A proline at the start of a helix gives this target an unusual handhold. It is rigid and greasy, two more prolines lie just before it in the chain, and a designed binder can lay aromatic side chains against it. The target is an RNA-processing protein from the TACK group of archaea, and the sequence shown may be only one domain of it.

Target sequence: MQYGGAPLTSGITRLYCRVPLDRVGVLIGENGQVIRDLMRRTMTIIRVDSQNGTVVIEPESPNVPPINLLKAQDFIKAIAYGFSPERALRVLDEDQILLVIDLKQKVGPSPNHITRVKGRIIGEKGKARKIIEEMTGTYISVYDTYVAIIGDYESATAAREAIEMLIEGRQHATVYRYLERVMRQIKRRKITKLWE

That proline is Pro66. Around it the site offers a greasy helix face (Ile67, Leu69, Leu70), a strand edge (Leu98 to Val100) and a flexible-looking N-terminal stretch that includes Tyr3 and Leu8. The binder is an 83-residue minibinder made of four helices.

Starting binder: HMTLEERIRRALEEVLEQHEEARMLYEFFRREGNEEERGLLNFGVVYYMGKVLRARDEEEKEEVAQEFLRFLRKLYVTVRNSQ

Modelled complex:
Amino acid sequence: MQYGGAPLTSGITRLYCRVPLDRVGVLIGENGQVIRDLMRRTMTIIRVDSQNGTVVIEPESPNVPPINLLKAQDFIKAIAYGFSPERALRVLDEDQILLVIDLKQKVGPSPNHITRVKGRIIGEKGKARKIIEEMTGTYISVYDTYVAIIGDYESATAAREAIEMLIEGRQHATVYRYLERVMRQIKRRKITKLWE
Amino acid sequence: HMTLEERIRRALEEVLEQHEEARMLYEFFRREGNEEERGLLNFGVVYYMGKVLRARDEEEKEEVAQEFLRFLRKLYVTVRNSQ
């Protein structure tokens, strides 16, 4: 199967995303420190419209690995979903992904339902979120009507499943037992892959 | 005697033949991708197949093929997050 029609050199080299206005300052950082560090690390040019939160990402040259555009976009989305710049940096690492759960989509737009679900995910003094983070080796943010997860594919997926169980009303103990089984299986697969 | 474009297309065909997941993801973006995603796919094809063509041995070619697959996977996760 061959891609034809358009010249190879005419492809799009630009990504778009949006950041809530109250998070634009976090993305830019004091004296532009955060956004400039991101551009340096990813070899991208990033323009932020501070009036509407629109962000445009371009490679600084044709030699930039294309995955860097996606990494930059994920960093910006991580900021938008409530991560500190320090934690958001993780998405730039090899094989790290950002997963997002839209709570409105899961439980409807009711503020009371969303607040209750957020309370279950965070838990007393943030304990539930911390336990899930520790068991899966992921970072988790609960912000506005979203839950965002940073981790490798299998770990982030496991954390998402645990959070969805909490959203559905499963007991925290049941969720933690599920995670113990899944994370053990994930570790076994990684050991077996290296062995083979 | 082949143009660079023809060499890139041939390299792509060989990588996709050898890596079924990459082929499935590539075809998904060809059929389902929006303009932005297809543009980035094209950028990725040129970038990674250019590296394949410059690779010195089969081991290096396979390393680049894995880089391309990781790029495709990350692009796919981005599409699913937008759903």
């Amino acid at each position: 199967m061959q891609y034809g029609g358009a010249p190879l050199t005419s492809g799009i080299t630009r990504l778009y995303c949006r950041v809530p206005l109250d998070r634009v300052g976090v993305l830019i950082g004091e004296n532009g420190q955060v956004i400039r560090d991101l551009m340096r690390r990813t070899m991208t040019i990033i323009r932020v419209d501070s009036q509407n939160g629109t962000v445009v990402i371009e490679p600084e040259s044709p030699n930039v690995p294309p995955i860097n555009l996606l990494k930059a976009q994920d960093f910006i989305k991580a900021i938008a979903y409530g991560f500190s710049p320090e934690r958001a940096l993780r998405v730039l690492d090899e094989d790290q992904i950002l997963l997002v759960i839209d709570l409105k989509q899961k439980v409807g737009p009711s503020p009371n339902h969303i607040t209750r679900v957020k309370g279950r995910i965070i838990g007393e003094k943030g304990k539930a979120r911390k336990i899930i983070e520790e068991m899966t080796g992921t970072y988790i943010s609960v912000y506005d009507t979203y839950v965002a997860i940073i981790g490798d594919y299998e770990s982030a997926t496991a954390a998402r499943e645990a959070i969805e169980m909490l959203i559905e009303g499963r007991q925290h103990a049941t969720v933690y037992r599920y995670l113990e089984r899944v994370m053990r299986q994930i570790k076994r697969r990684k050991i077996t892959k290296l062995w083979e | 005697h082949m143009t660079l474009e023809e060499r890139i297309r041939r390299a792509l065909e060989e990588v996709l033949e050898q890596h079924e997941e990459a082929r499935m993801l590539y075809e998904f973006f060809r059929r389902e991708g929006n303009e932005e995603e297809r543009g980035l796919l094209n950028f990725g094809v040129v970038y990674y197949m250019g590296k394949v063509l410059r690779a010195r041995d089969e081991e290096e070619k396979e390393e680049v093929a894995q880089e391309f697959l990781r790029f495709l996977r990350k692009l796919y996760v981005t599409v699913r997050n937008s759903q």

In the starting model, binder residues Phe43, Tyr47 and Tyr48 on helix 3 and Phe71 on helix 4 all meet Pro66. Helix 4 also reaches the strand edge, while helices 1 and 2 lie near the N-terminal stretch. Everything here, structures and outcomes alike, is computed: a model's estimate of how well each interface holds together, not a laboratory measurement. Each round mutates the binder and compares it with the best design so far, the baseline.

## Round 1: Y47V

Y47V swaps a large aromatic residue on helix 3 for a small aliphatic one, and the result is expected to be a weaker binder. In the baseline, the binder's Tyr47 lies along the target's Asn63, Val64, Pro65 and Pro66. Val47 keeps only Pro66. The likely reason is size: valine is too small to cover the whole proline-rich stretch. The baseline remains the starting design.

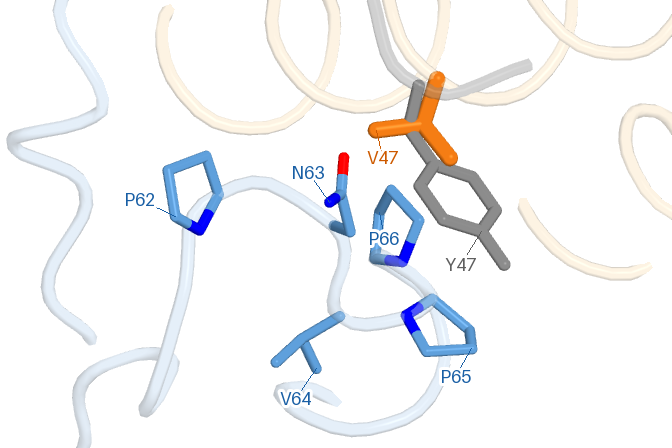
Close-up of Y47V, with the old side chain in gray, the new one in orange and target residues Pro62, Asn63, Val64, Pro65 and Pro66 in blue. Here and below, any dashes link polar atoms that lie close in one sampled model; some don't hold up in repeat predictions, and the text doesn't count them.

## Round 2: E36K/Y48F

This pair changes two helix 3 positions, reversing a charge at 36 and removing a hydroxyl at 48. The double mutant is expected to be a much weaker binder. Before the change, the binder's Glu36 packs against the target's Leu15 and its side chain hydrogen-bonds to the backbone of Tyr16. Lys36 keeps only a glancing touch on Tyr16. Phe48, by contrast, still rests on Pro66 just as Tyr48 does. The contacts therefore point towards the charge reversal as the source of the trouble, though the two mutations are not tested apart. The baseline is unchanged.

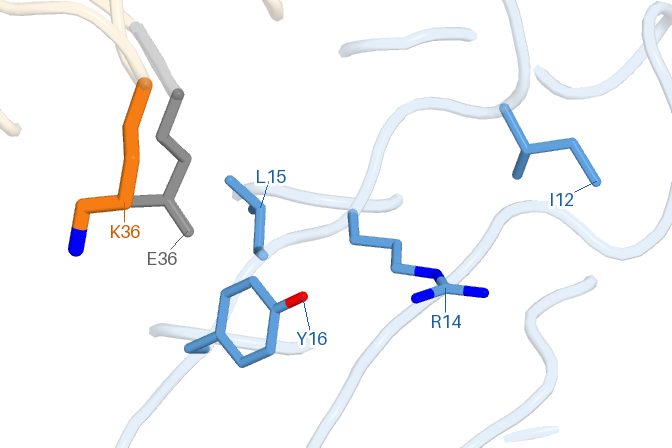
Close-up of E36K, with target residues Ile12, Arg14, Leu15 and Tyr16 drawn.

## Round 3: N42D

N42D puts a negative charge on helix 3 in place of a neutral side chain of nearly the same size. It is expected to bind about as well as the baseline. Asn42 only grazes the target's Leu8, and Asp42 only grazes the neighbouring Thr9. Elsewhere, the binder's Thr78 picks up a contact with Leu70. With so little contact at position 42 either way, there is probably not much for the mutation to disturb. It is not carried forward.

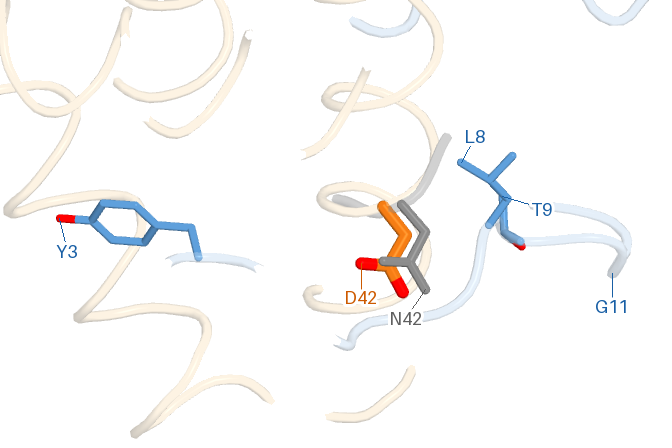
Close-up of N42D, with target residues Tyr3, Leu8, Thr9 and Gly11 drawn.

## Round 4: E5D

On helix 1, E5D keeps the negative charge but shortens the side chain, and the predicted binding is much the same. Glu5 packs against the target's Leu8. Asp5 has lighter contacts, brushing Pro7, Leu8 and Thr9. A looser fit with no predicted penalty suggests that this contact contributes little in the present baseline, which again stays in place.

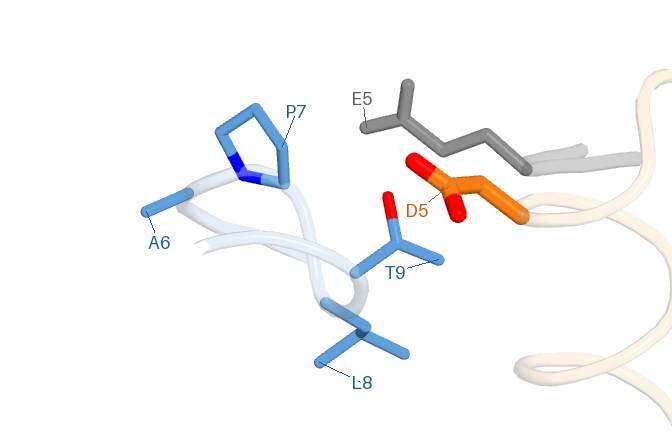
Close-up of E5D, with target residues Ala6, Pro7, Leu8 and Thr9 drawn.

## Round 5: G44A

G44A adds a single methyl group to helix 3, and the mutant is expected to be a stronger binder. Gly44 sits close to the target's Pro66 but has no side chain to offer, so it makes only a faint contact. Ala44 packs against the proline properly. A small greasy group meeting a greasy ring is a plausible source of the gain. G44A joins the baseline.

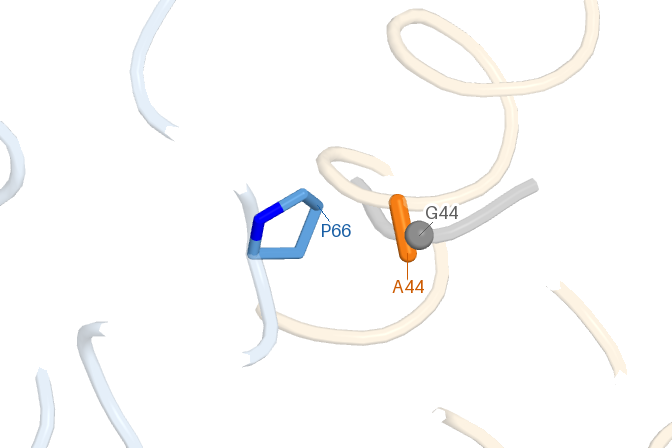
Close-up of G44A, with target residue Pro66 drawn.

## Round 6: E13D/G39N

Two mutations arrive together here, one on helix 1 and one near the start of helix 3. The pair is expected to be a stronger binder than the G44A baseline. Position 13 has no lasting contact with the target before or after. Position 39 changes a great deal: Gly39 barely reaches Thr13, whereas Asn39 packs on Gly11 and Ile12, and its side chain hydrogen-bonds to the backbone of Ile12. Nearby, the binder's Asn42 and Val45 now pack on Leu8, while Val77 on helix 4 loses Ile97. The visible gains favor G39N as the explanation, since asparagine brings a polar side chain that glycine lacks, but E13D cannot be ruled out as a contributor. Both are carried forward.

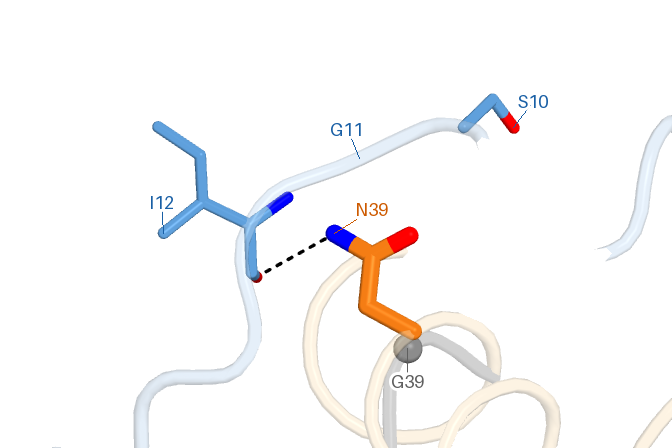
Close-up of G39N, with target residues Ser10, Gly11 and Ile12 drawn.

## Round 7: R9L/R80E

R9L replaces a charged residue with a greasy one on helix 1, and R80E reverses a charge near the end of helix 4. Together they are expected to make a stronger binder. Arg9 only skims the target's Ala6, Pro7 and Leu8, while Leu9 packs on Tyr3 and Leu8. Position 80 has no steady contact in either version. The binder's Glu5 now packs on Leu8 and hydrogen-bonds to its backbone, and Val77 regains Ile97. A greasy side chain suits the greasy surface of Tyr3 and Leu8, which makes R9L the easier half to explain, but the pair is only tested as a pair. Both mutations enter the baseline.

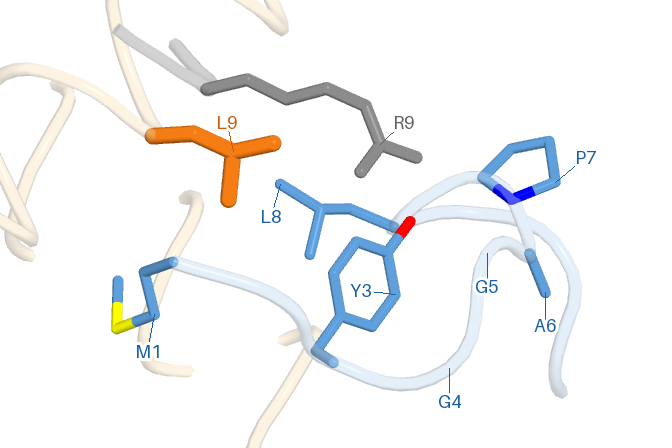
Close-up of R9L, with target residues Met1, Tyr3, Gly4, Gly5, Ala6, Pro7 and Leu8 drawn.

## Round 8: E27F/N81Q

E27F places an aromatic residue on helix 2, and N81Q lengthens a polar side chain near the binder's C-terminus. The pair is expected to bind about as well as the baseline. Phe27 gains a contact with the target's Gln2 where Glu27 has nothing steady. Gln81 still packs on Leu99 and hydrogen-bonds to the backbone of Val100, but it gives up Asn81's hydrogen bond to the backbone of Leu98 and its packing on Val100. A small gain and a small loss may offset each other. Neither mutation is kept.

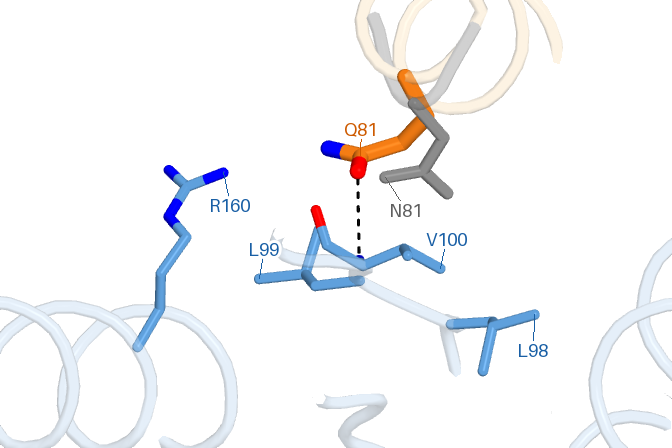
Close-up of N81Q, with target residues Leu98, Leu99, Val100 and Arg160 drawn.

## Round 9: Q18R/N81Q

N81Q returns, this time beside Q18R on helix 1, and again little change is predicted. Position 18 has no steady contact with the target as either residue. Gln81 now keeps both backbone hydrogen bonds, to Leu98 and Val100, along with its packing on Leu99, and loses only the packing on Val100. The binder's Val77 also lets go of Ile97. Glutamine carries the same amide group as asparagine, which may be why the strand edge accepts it. The baseline stands.

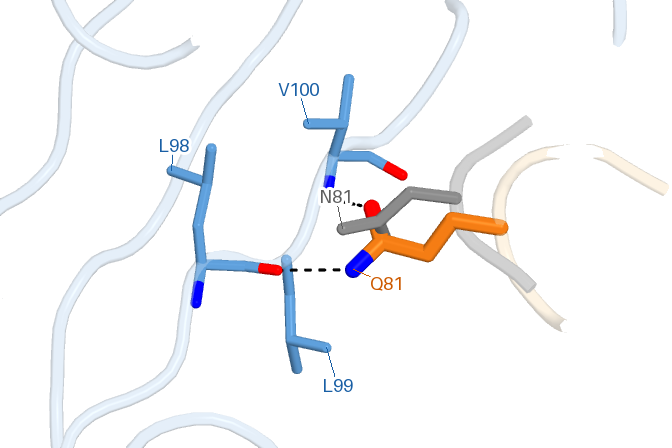
Close-up of N81Q, with target residues Leu98, Leu99 and Val100 drawn.

## Round 10: F43N

F43N exchanges a large aromatic residue in the middle of helix 3 for a small polar one. It is expected to be a much weaker binder. The binder's Phe43 packs against the target's Thr13, Pro59, Pro62 and Pro66, while Asn43 meets only Ile12 and Pro66. The binder also settles in a different pose, so more than one side chain's contacts are at stake. Asparagine probably has too little greasy surface to fill the space among these prolines. The mutation is dropped.

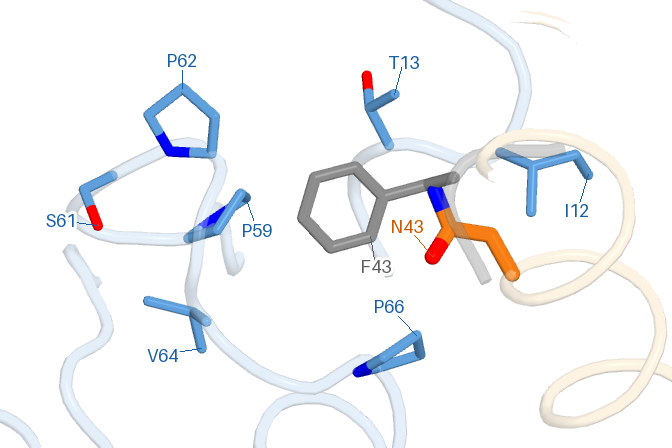
Close-up of F43N, with target residues Ile12, Thr13, Pro59, Ser61, Pro62, Val64 and Pro66 drawn.

## Round 11: Y76R/N81Q

Here N81Q is paired with Y76R, which puts a positive charge on helix 4, and the double mutant is predicted to bind about equally well. Position 76 makes no steady contact with the target before or after. Gln81 keeps Leu99 and the backbone hydrogen bond to Val100 but loses the one to Leu98. The binder's Glu36 also loses its hydrogen bond to the backbone of Tyr16. The contacts alone do not show why these losses cost so little in the prediction. The baseline stays as it is.

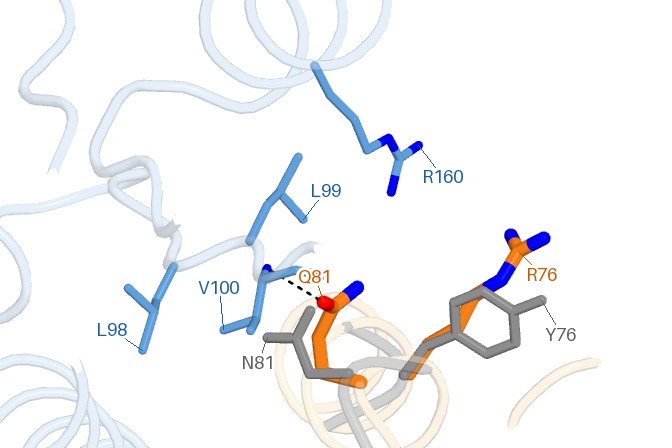
Close-up of Y76R/N81Q, with target residues Leu98, Leu99, Val100 and Arg160 drawn.

## Round 12: E27F/E37L

Both mutations trade a negative charge for a greasy side chain, E27F on helix 2 and E37L on helix 3. No real change in binding is expected. Phe27 finds the target's Tyr3 this time, while position 37 stays out of steady contact. On helix 3, the binder's Phe43 gains Leu69 as Leu40 loses Leu70. Phe27 touched Gln2 in its earlier appearance, so its contact may be too changeable to add much. Neither mutation is carried forward.

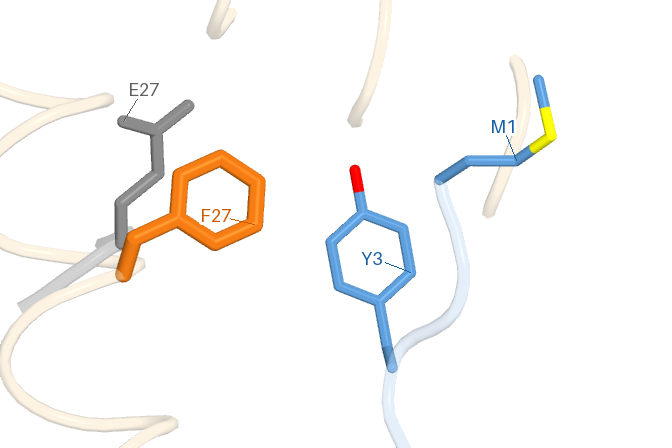
Close-up of E27F, with target residues Met1 and Tyr3 drawn.

## Round 13: F29N/R70A

F29N makes a helix 2 position polar, and R70A removes a charged side chain from helix 4. The pair is expected to bind about as well as the baseline. Position 29 has no steady target contact either way. Arg70 forms a salt bridge with the target's Glu94, and the short, uncharged Ala70 merely brushes Ile67. The binder's Asn81 also loses contacts with Leu99 and Val100, while Glu36 gains packing on Tyr16 and Leu40 gains Leu69. Those gains may make up for the losses, but the contacts do not settle it. The baseline holds.

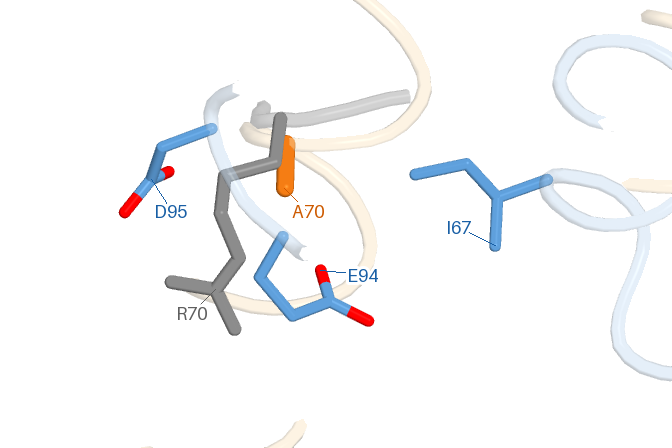
Close-up of R70A, with target residues Ile67, Glu94 and Asp95 drawn.

## Round 14: F43D/V45I

Position 43 changes again, now to a charged residue, alongside a slightly larger aliphatic one at 45. The double mutant is expected to be a weaker binder. Asp43 forms hydrogen bonds with Thr13 and with the backbones of Gly11 and Thr13, but all of Phe43's packing on the prolines is gone. Ile45 moves from Leu8 to Tyr3. The binder's Asn39 loses its contacts with Gly11 and Ile12, and Tyr47 loses Val64. New polar contacts apparently do not repay the lost greasy ones, although V45I may share the blame. The baseline is unchanged.

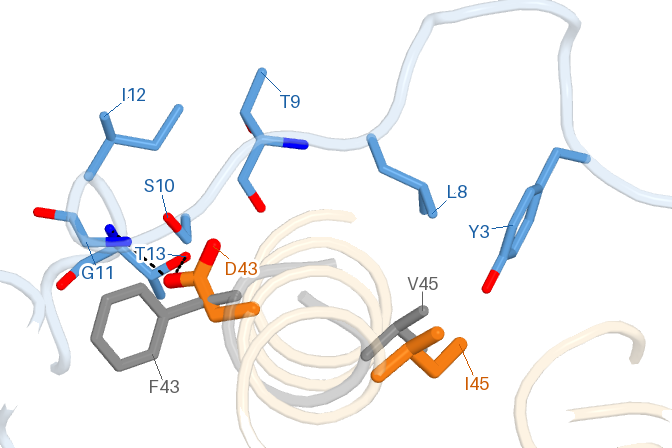
Close-up of F43D/V45I, with target residues Tyr3, Leu8, Thr9, Ser10, Gly11, Ile12 and Thr13 drawn.

## Round 15: L16I/E21D

These are two conservative swaps, L16I on helix 1 and E21D on helix 2, and the predicted binding hardly moves. Ile16 gains a contact with the target's Met1, where Leu16 has nothing steady. Position 21 stays clear of the target. One added contact at the very end of the target chain is probably worth little. Neither mutation is kept.

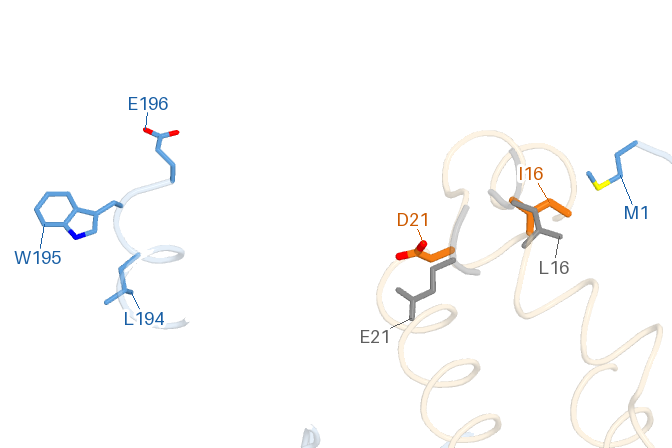
Close-up of L16I/E21D, with target residues Met1, Leu194, Trp195 and Glu196 drawn.

## The final design

The best design is the baseline from round 7, carrying R9L, E13D, G39N, G44A and R80E. It is expected to be a much stronger binder than the starting design.

Final binder: HMTLEERILRALDEVLEQHEEARMLYEFFRREGNEEERNLLNFAVVYYMGKVLRARDEEEKEEVAQEFLRFLRKLYVTVENSQ

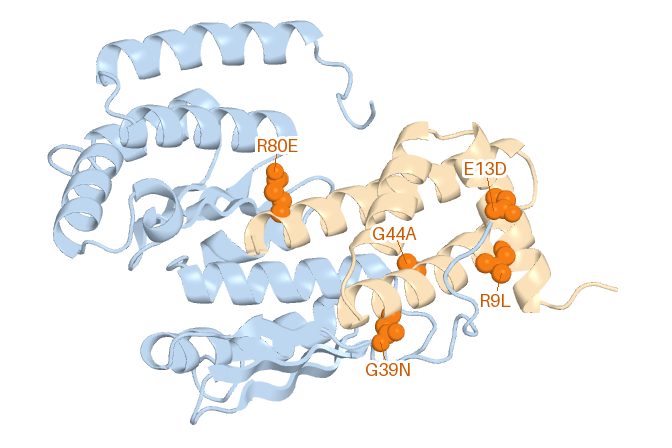
The whole final complex, with the target in pale blue, the binder in pale orange and the side chains that differ from the start as orange spheres.

## What this target wants from a binder

The predictions favor a greasy, well-filled helix 3 over the target's prolines. Position 43 wants a large aromatic: asparagine alone is predicted to be far worse, and aspartate also does poorly, though alongside V45I. Position 47 wants a broad aromatic too, since valine covers too little. At 44, a small methyl group against Pro66 is favored over glycine.

Around that core, the needs are more specific. Position 39 appears to suit asparagine, which can reach Gly11 and Ile12, and position 9 appears to suit leucine against Tyr3 and Leu8. Each of those gains came with a second mutation, so the credit is likely rather than proven. Position 36 seems to want a negative residue beside Leu15 and Tyr16, and lysine there is best avoided, with the caveat that it was tried only with Y48F.

The edges look more forgiving. Aspartate at 5 or 42 made little difference in the early baseline, glutamine at 81 was tolerated in three pairings, and losing the salt bridge at 70 had no clear cost in its pair. For this target, the predictions favor protecting the aromatic contacts with the prolines first, then filling gaps beside them, and expecting less from new contacts with the first few residues of the chain.